# Designing a minibinder against an MGMT family protein

The target is an MGMT family protein from Candidatus Acidifodinimicrobium mancum.

Target sequence: MDEKIRMKVLKALRRIPHGKVTTYKHLAEIVGTSPRAVGKILSTNDEPDYYPCYKVIRSDGRVGGYTINNRNNRETESEKIRRLRKDGINVKDGLVQSDFIVKMK

Starting binder sequence: SRLDVLSEADKAELMARMRRIMIEVGAPPQLLNVLPPGDPDDVFMELGMLEPRLSPEERAIYERMMEALDRLEEEFVEEVLRRQ

Predicted starting complex, target first:
Amino acid sequence: MDEKIRMKVLKALRRIPHGKVTTYKHLAEIVGTSPRAVGKILSTNDEPDYYPCYKVIRSDGRVGGYTINNRNNRETESEKIRRLRKDGINVKDGLVQSDFIVKMK
Amino acid sequence: SRLDVLSEADKAELMARMRRIMIEVGAPPQLLNVLPPGDPDDVFMELGMLEPRLSPEERAIYERMMEALDRLEEEFVEEVLRRQ
Repeated sequence: MDEKIRMKVLKALRRIPHGKVTTYKHLAEIVGTSPRAVGKILSTNDEPDYYPCYKVIRSDGRVGGYTINNRNNRETESEKIRRLRKDGINVKDGLVQSDFIVKMK
Repeated sequence: SRLDVLSEADKAELMARMRRIMIEVGAPPQLLNVLPPGDPDDVFMELGMLEPRLSPEERAIYERMMEALDRLEEEFVEEVLRRQ
């Protein structure tokens, strides 16, 4: 894996404002990599408290998947929602309202 | 994204063709489930997210699937641009 791209993606996660989320598509755009590469990098992130990969959602506002200890299922998705709610982000029926979605510079 | 040139109708058609390919190559349910409503770029992102946890058997299917999906994306975008 390209470690330069990996670190660019992870560092971008720290620029997501408190109480906000961004999208996978936007993250791929600002780093200059493919959506597939972003997905792989986020799913292999071992430090979600420092690099908050749970704050990245789909372009349609759906929460999307979340990988914990190489698992990605309904239980890990519920944990993603719990973390989002703890950060003050409203999640209803798996959807985040557009008010919470930002595009970083 | 290369897909930004696509109308919503073209994105829906691309998604339908992507689903057809994934079914034809025998993609297991966890891969097929990435196709709910959304942008095709989100589909590619979700496929990338699932890649590290695939078994060797699932990875073989995944590699064939991604080869076909990458080619579809390229050909479809070219097809749409030719209509412009």

All structures and binding effects described here are computed predictions, and none has been measured.

## The binder's third helix

Trial 1. Does G48N/M49L/P52Q increase binding, decrease it or leave it unchanged?

Prediction: a large decrease. In the starting design, the binder's Met49 lies against the target's Tyr24, Gly39, Ser43 and Gly65, Pro52 rests on the target's Lys40 and Thr44, and Gly48 skims the surface. The variant cannot be placed reliably. Larger or branched side chains may spoil a close fit along helix 3.

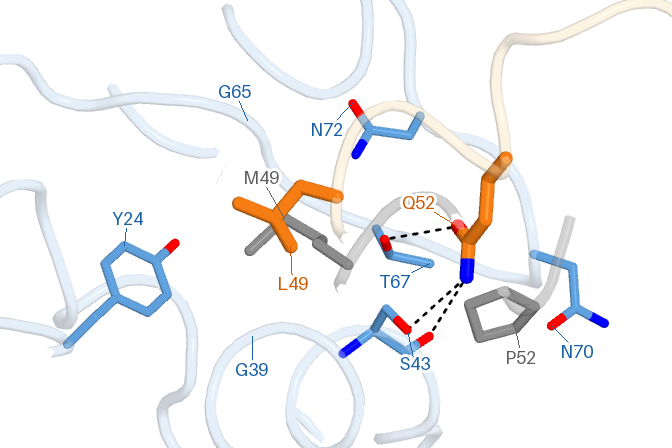
M49L and P52Q near the target's Tyr24, Ser43 and Asn70, with old side chains gray, new ones orange and target residues blue. The close-ups each come from a single predicted structure, whose polar contacts are dashed; a bond that most other predictions lack is treated as absent in the text.

Trial 2. Is D4Y/E46V/R53K an upgrade or a downgrade on the starting design?

Prediction: a large downgrade. The binder's Asp4, in a loop, loses its salt bridge to the target's Lys25, and Glu46 loses its bridge to the target's Arg58. Lysine at binder position 53 still touches the target's Asn70 but no longer Asn72. The lost charge pairs are a likely cause.

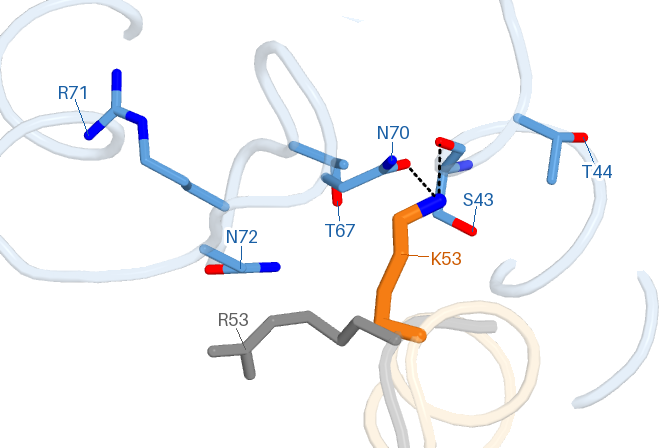
R53K near the target's Asn70, Arg71 and Asn72.

Trial 3. Which direction does binding move with D42S/E46R/M49R?

Prediction: steeply downward. The binder's Asp42 normally hydrogen-bonds to the side chain and backbone of the target's Ser59, but this variant finds no dependable binding position. The new arginines replace the partner of the target's Arg58 and the nonpolar Met49, probably a poor match for a surface that is already positive.

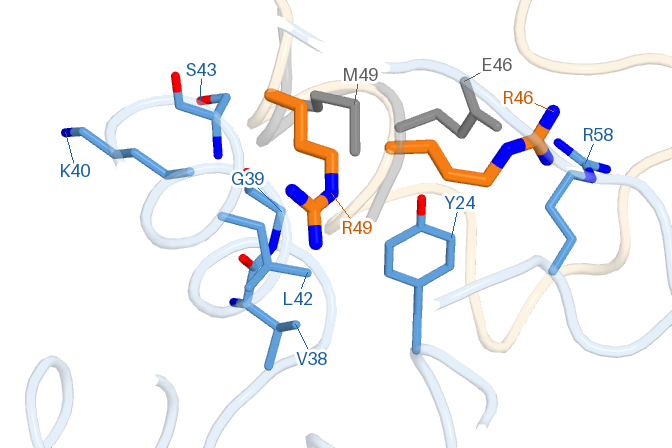
M49R and E46R laid onto the earlier pose, near the target's Tyr24, Lys40 and Arg58.

## Around the target's Arg36 and Arg58

Trial 4. True or false: D41S/F44Q/E46Q boosts affinity.

Prediction: false; affinity goes down. On binder helix 3, Ser41 keeps the contact with the target's Pro35, and Gln44 hydrogen-bonds to the target's Arg36, which phenylalanine only grazed. That arginine gains the binder's Asp70 as a partner but loses Glu51 and Tyr62. The binder's Gln46 offers the target's Arg58 a neutral hydrogen bond, probably a weaker hold than the salt bridge.

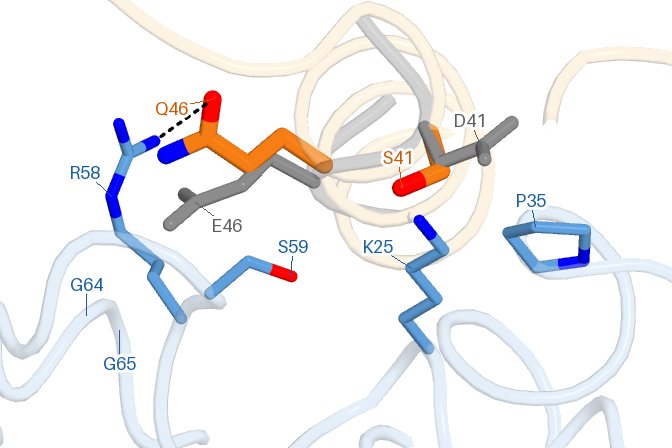
D41S and E46Q near the target's Pro35 and Arg58.

Trial 5. How does D42G/F44Y/E51Q rank against the best design so far?

Prediction: far below it. The binder's Glu51 normally forms salt bridges with the target's Arg36 and Lys40, which neutral glutamine cannot do. Glycine at binder position 42 has no side chain to offer the target's Ser59. Both losses may matter more than the hydroxyl added at position 44, and the model settles on no clear complex.

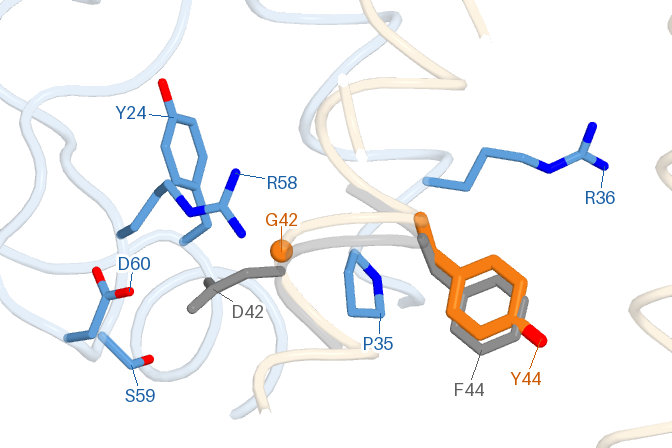
D42G and F44Y near the target's Arg36, Arg58 and Ser59.

Trial 6. Is D4N/F44L/E46I a stronger binder?

Prediction: no, a weaker one. The binder's Asn4 reduces the salt bridge with the target's Lys25 to a hydrogen bond, Ile46 merely brushes the target's Arg58, and Leu44 remains marginal. As in trial 2, removing both acids appears costly.

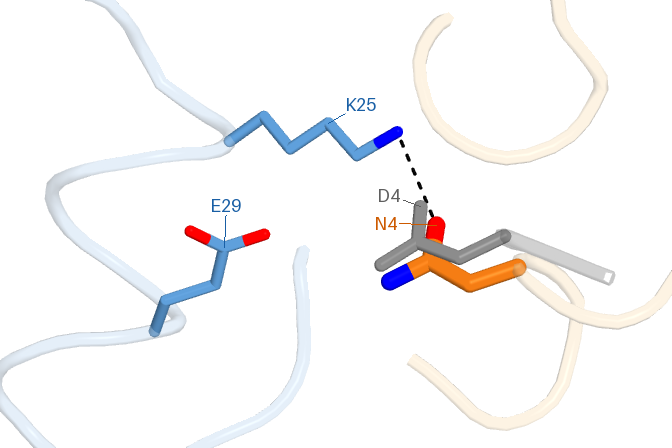
D4N beside the target's Lys25 and Glu29.

Trial 7. What is the effect of D4K/M45E/E46R on binding?

Prediction: a large decrease. The binder's Met45 normally sits against the target's Tyr24, Pro35 and Gly39. Now the binder shifts, with its Glu45 pairing with the target's Arg58 and its Arg46 with the target's Glu77. The target's Lys25 loses its bridges to binder positions 4 and 39. The new charge pairs apparently cannot replace the original fit.

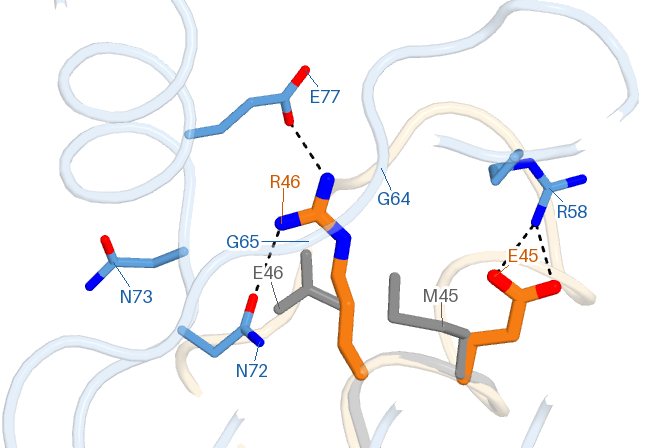
E46R and M45E near the target's Arg58, Asn72 and Glu77, with the old binder laid onto the new pose.

Trial 8. Is D42V/E46D/E51A an upgrade or a downgrade?

Prediction: a large downgrade, with no trustworthy bound arrangement. Binder position 46 stays acidic, though shorter. However, valine cannot hydrogen-bond to the target's Ser59, and alanine cannot pair with its Arg36 or Lys40, so helix 3 probably loses its polar anchors.

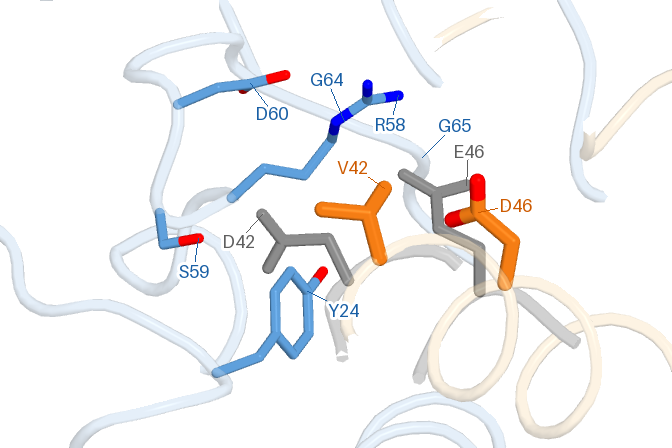
D42V and E46D near the target's Arg58 and Ser59.

## The edges of the interface

Trial 9. Which way does binding move with L14F/R53Q/Y62H?

Prediction: upward, and this becomes the best design so far. The binder's Gln53 stays against the target's Asn70 and hydrogen-bonds to the backbone of Asn72, where arginine simply made contact. On binder helix 4, His62 gives up tyrosine's hydrogen bond to the target's Arg36, while position 14 in helix 1 stays clear of the target. The new hydrogen bond may help, but its share cannot be separated.

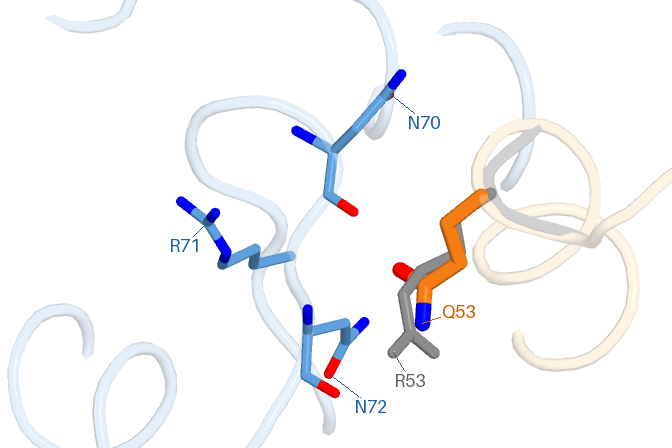
R53Q beside the target's Asn70, Arg71 and Asn72.

Trial 10. True or false: adding D4W/D42N/E51T to this new design raises affinity.

Prediction: false; affinity falls sharply, and the binder's placement becomes uncertain. These substitutions remove the acids facing the target's Lys25, its Arg58 and Ser59, and its Arg36 and Lys40. Asparagine keeps aspartate's shape, but the combined loss of charge is probably too great.

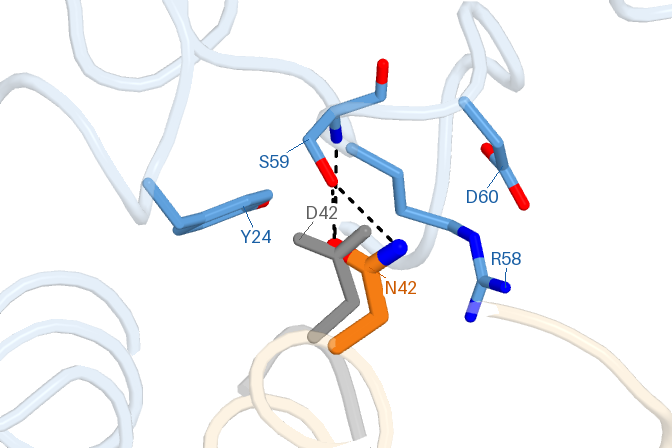
D42N near the target's Arg58, Ser59 and Asp60.

## The center of the interface

Trial 11. Where does G38Q/M45K/M49Q rank against the best design so far?

Prediction: far below it, with no convincing complex. The binder's Gly38 lies in a loop, just within reach of the target's Arg58. The methionines cover the patch around the target's Tyr24 and Gly39, and polar replacements would probably be costly to bury there.

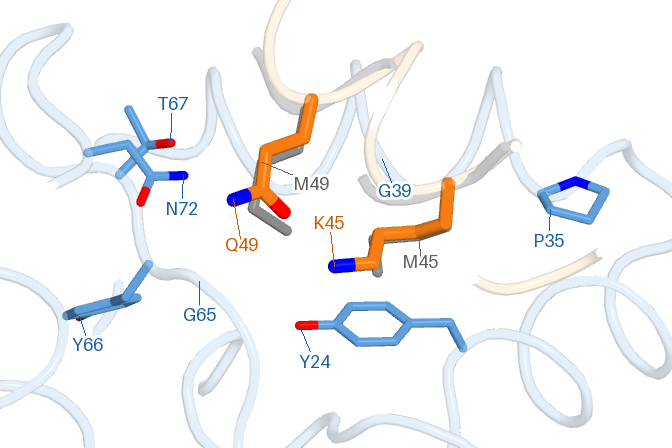
M49Q and M45K near the target's Tyr24, Pro35 and Gly39.

Trial 12. Does M45Y/E46D/G48W bind more strongly?

Prediction: no, much more weakly. The binder's Asp46 keeps the salt bridge to the target's Arg58, and Trp48 presses against the target's Arg36, Gly39 and Lys40. However, binder position 45 leaves the target's Pro35, and Met49 leaves the target's Tyr24. The bulky rings may disturb the fit even as they add contacts.

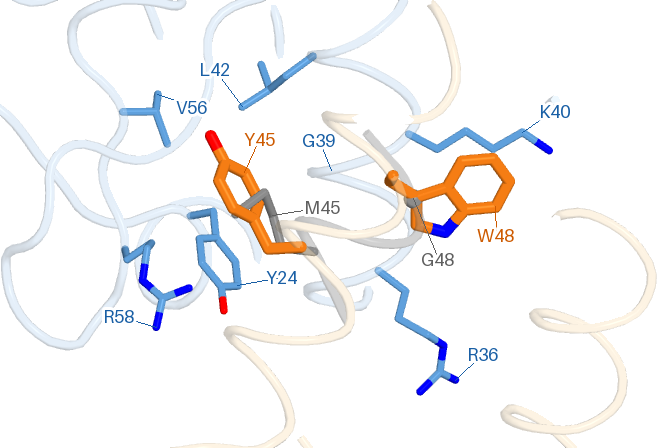
M45Y and G48W near the target's Tyr24, Arg36, Gly39 and Lys40.

Trial 13. Does P36I/F44L/E51K increase binding, decrease it or leave it unchanged?

Prediction: a large decrease. In the binder's loop, Ile36 gains contact with the target's Arg58 and Arg62, while Leu44 stays peripheral. The binder's Lys51 trades its salt bridges for a like charge beside the target's Lys40, and Met49 comes away from the target's Ser43. The charge reversal is the likeliest cause.

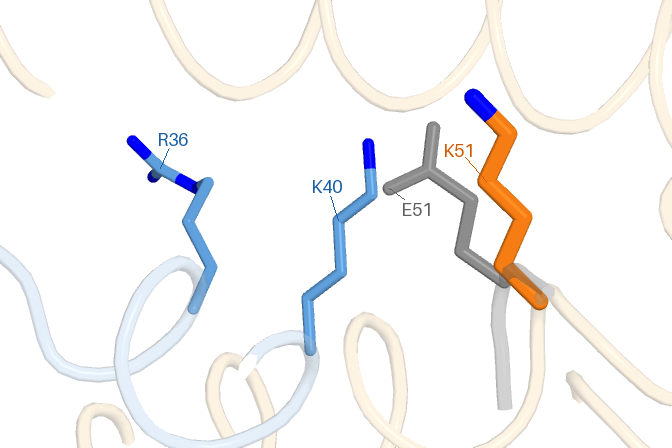
E51K beside the target's Arg36 and Lys40.

Trial 14. Is D39T/F44Y/P52D an upgrade or a downgrade?

Prediction: a downgrade. The binder's Asp52 gains a salt bridge to the target's Lys40 in place of proline's contact with Thr44. Meanwhile Thr39, in the binder's loop, loses the bridge to the target's Lys25, Met49 loses the target's Ser43, and Tyr44 adds little. The gain seems too small to cover these losses.

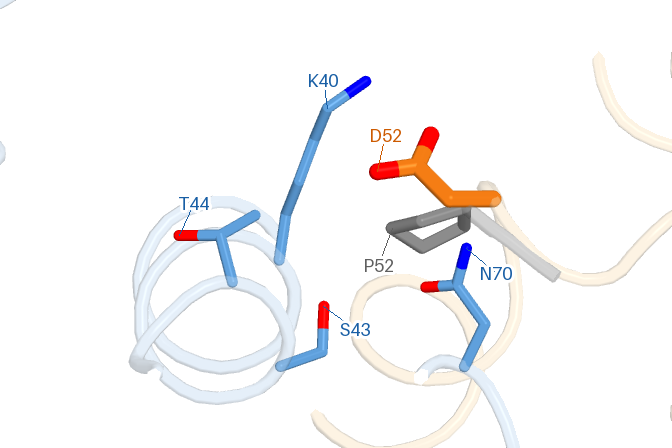
P52D near the target's Lys40, Ser43 and Thr44.

Trial 15. In which direction does D42N/G48I/P52A move binding?

Prediction: far downward, with no reliable docking position. The binder loses a charge near the target's Arg58 and the proline ring that meets the target's Thr44. Isoleucine may also crowd the target's Gly39 and Lys40, which the binder's Gly48 approaches without a side chain.

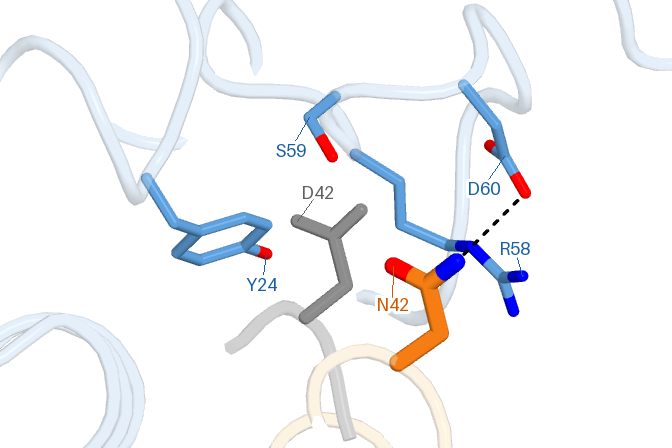
D42N near the target's Tyr24, Arg58 and Ser59.

## Helix 3 and the surrounding helices

Trial 16. True or false: M15K/Q53R/E73A boosts affinity.

Prediction: true, affinity goes up, and these substitutions are carried forward. The restored binder Arg53 lies along the target's Asn70, Arg71 and Asn72, replacing glutamine's hydrogen bond with broader contact. Binder positions 15 and 73, in helices 1 and 4, make no lasting target contact. Since trial 9 improves with the opposite change at position 53, neither residue is clearly superior there.

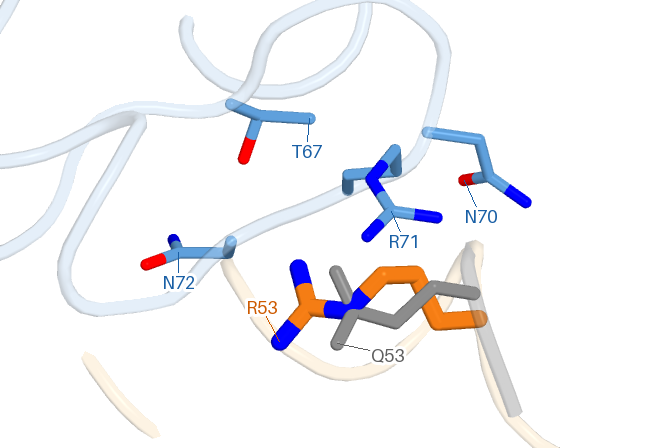
Q53R beside the target's Asn70, Arg71 and Asn72.

Trial 17. How does D42H/F44E/G48D rank against the best design so far?

Prediction: far below it, and no bound position stands out. Histidine replaces the aspartate that holds the target's Ser59, and acids arrive at binder positions that only skim the target near Arg36. Negative charge apparently has to be well placed to help.

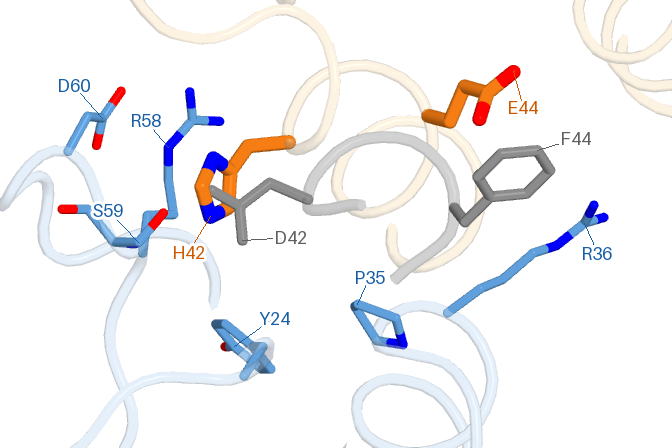
D42H and F44E near the target's Arg36, Arg58 and Ser59.

Trial 18. Is P36G/H62Y/E67R a stronger binder?

Prediction: yes, stronger, and it becomes the best design so far. The binder's Gly36 gives up proline's contact with the target's Arg58. On binder helix 4, the restored Tyr62 only brushes the target's Arg36, as histidine did, and position 67 stays out of contact. These contacts do not explain the gain.

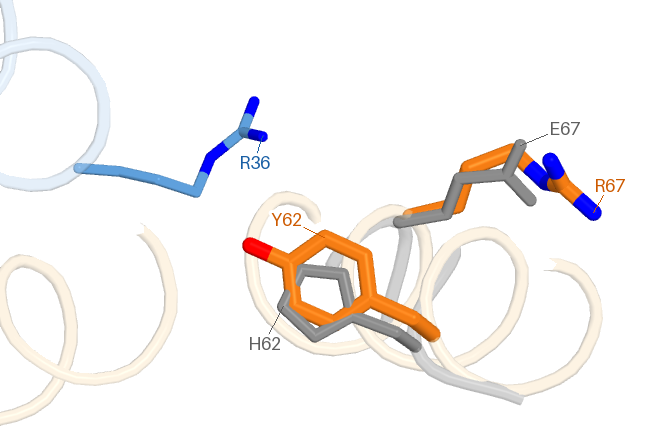
H62Y and E67R with the target's Arg36.

## What the target asks of a binder

The design from trial 18 is the best overall, predicted to bind far better than the start. Its net substitutions are L14F/M15K/P36G/E67R/E73A. None of these new residues touches the target steadily, so their effect may be indirect.

Final binder sequence: SRLDVLSEADKAEFKARMRRIMIEVGAPPQLLNVLGPGDPDDVFMELGMLEPRLSPEERAIYERMMRALDRLAEEFVEEVLRRQ

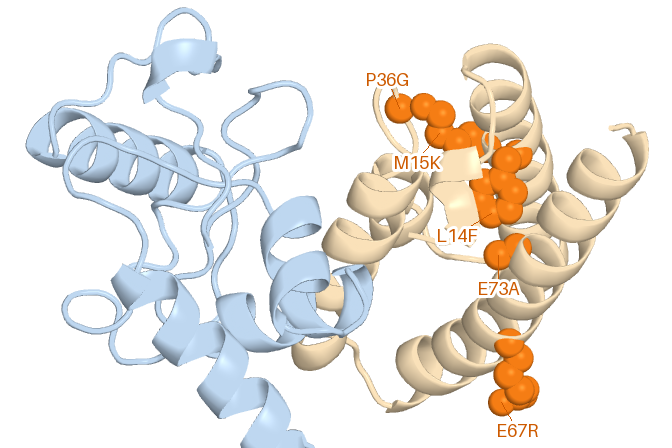
The final complex, with the target pale blue, the binder pale orange and side chains that differ from the start as orange spheres.

The predictions favor keeping the binding face of helix 3 intact, although every trial combines substitutions and no position is tested alone. At the center, they favor flexible, nonpolar methionines at binder positions 45 and 49, over the target's Tyr24 and Gly39. Beside these, the binder's Gly48 leaves room for a close approach, and its Pro52 meets the target's Lys40 and Thr44.

Around that center, the predictions favor well-placed acids: the binder's Asp42 for the target's Ser59, Glu46 for Arg58, Glu51 for Arg36 and Lys40, and Asp4, Asp39 and Asp41 for Lys25. Binder position 53 accepts arginine or glutamine, and position 62 tyrosine or histidine.

The changes to avoid, by these predictions, are neutralizing or reversing those acids, putting polar or bulky residues in place of the methionines, and adding a side chain at binder position 48.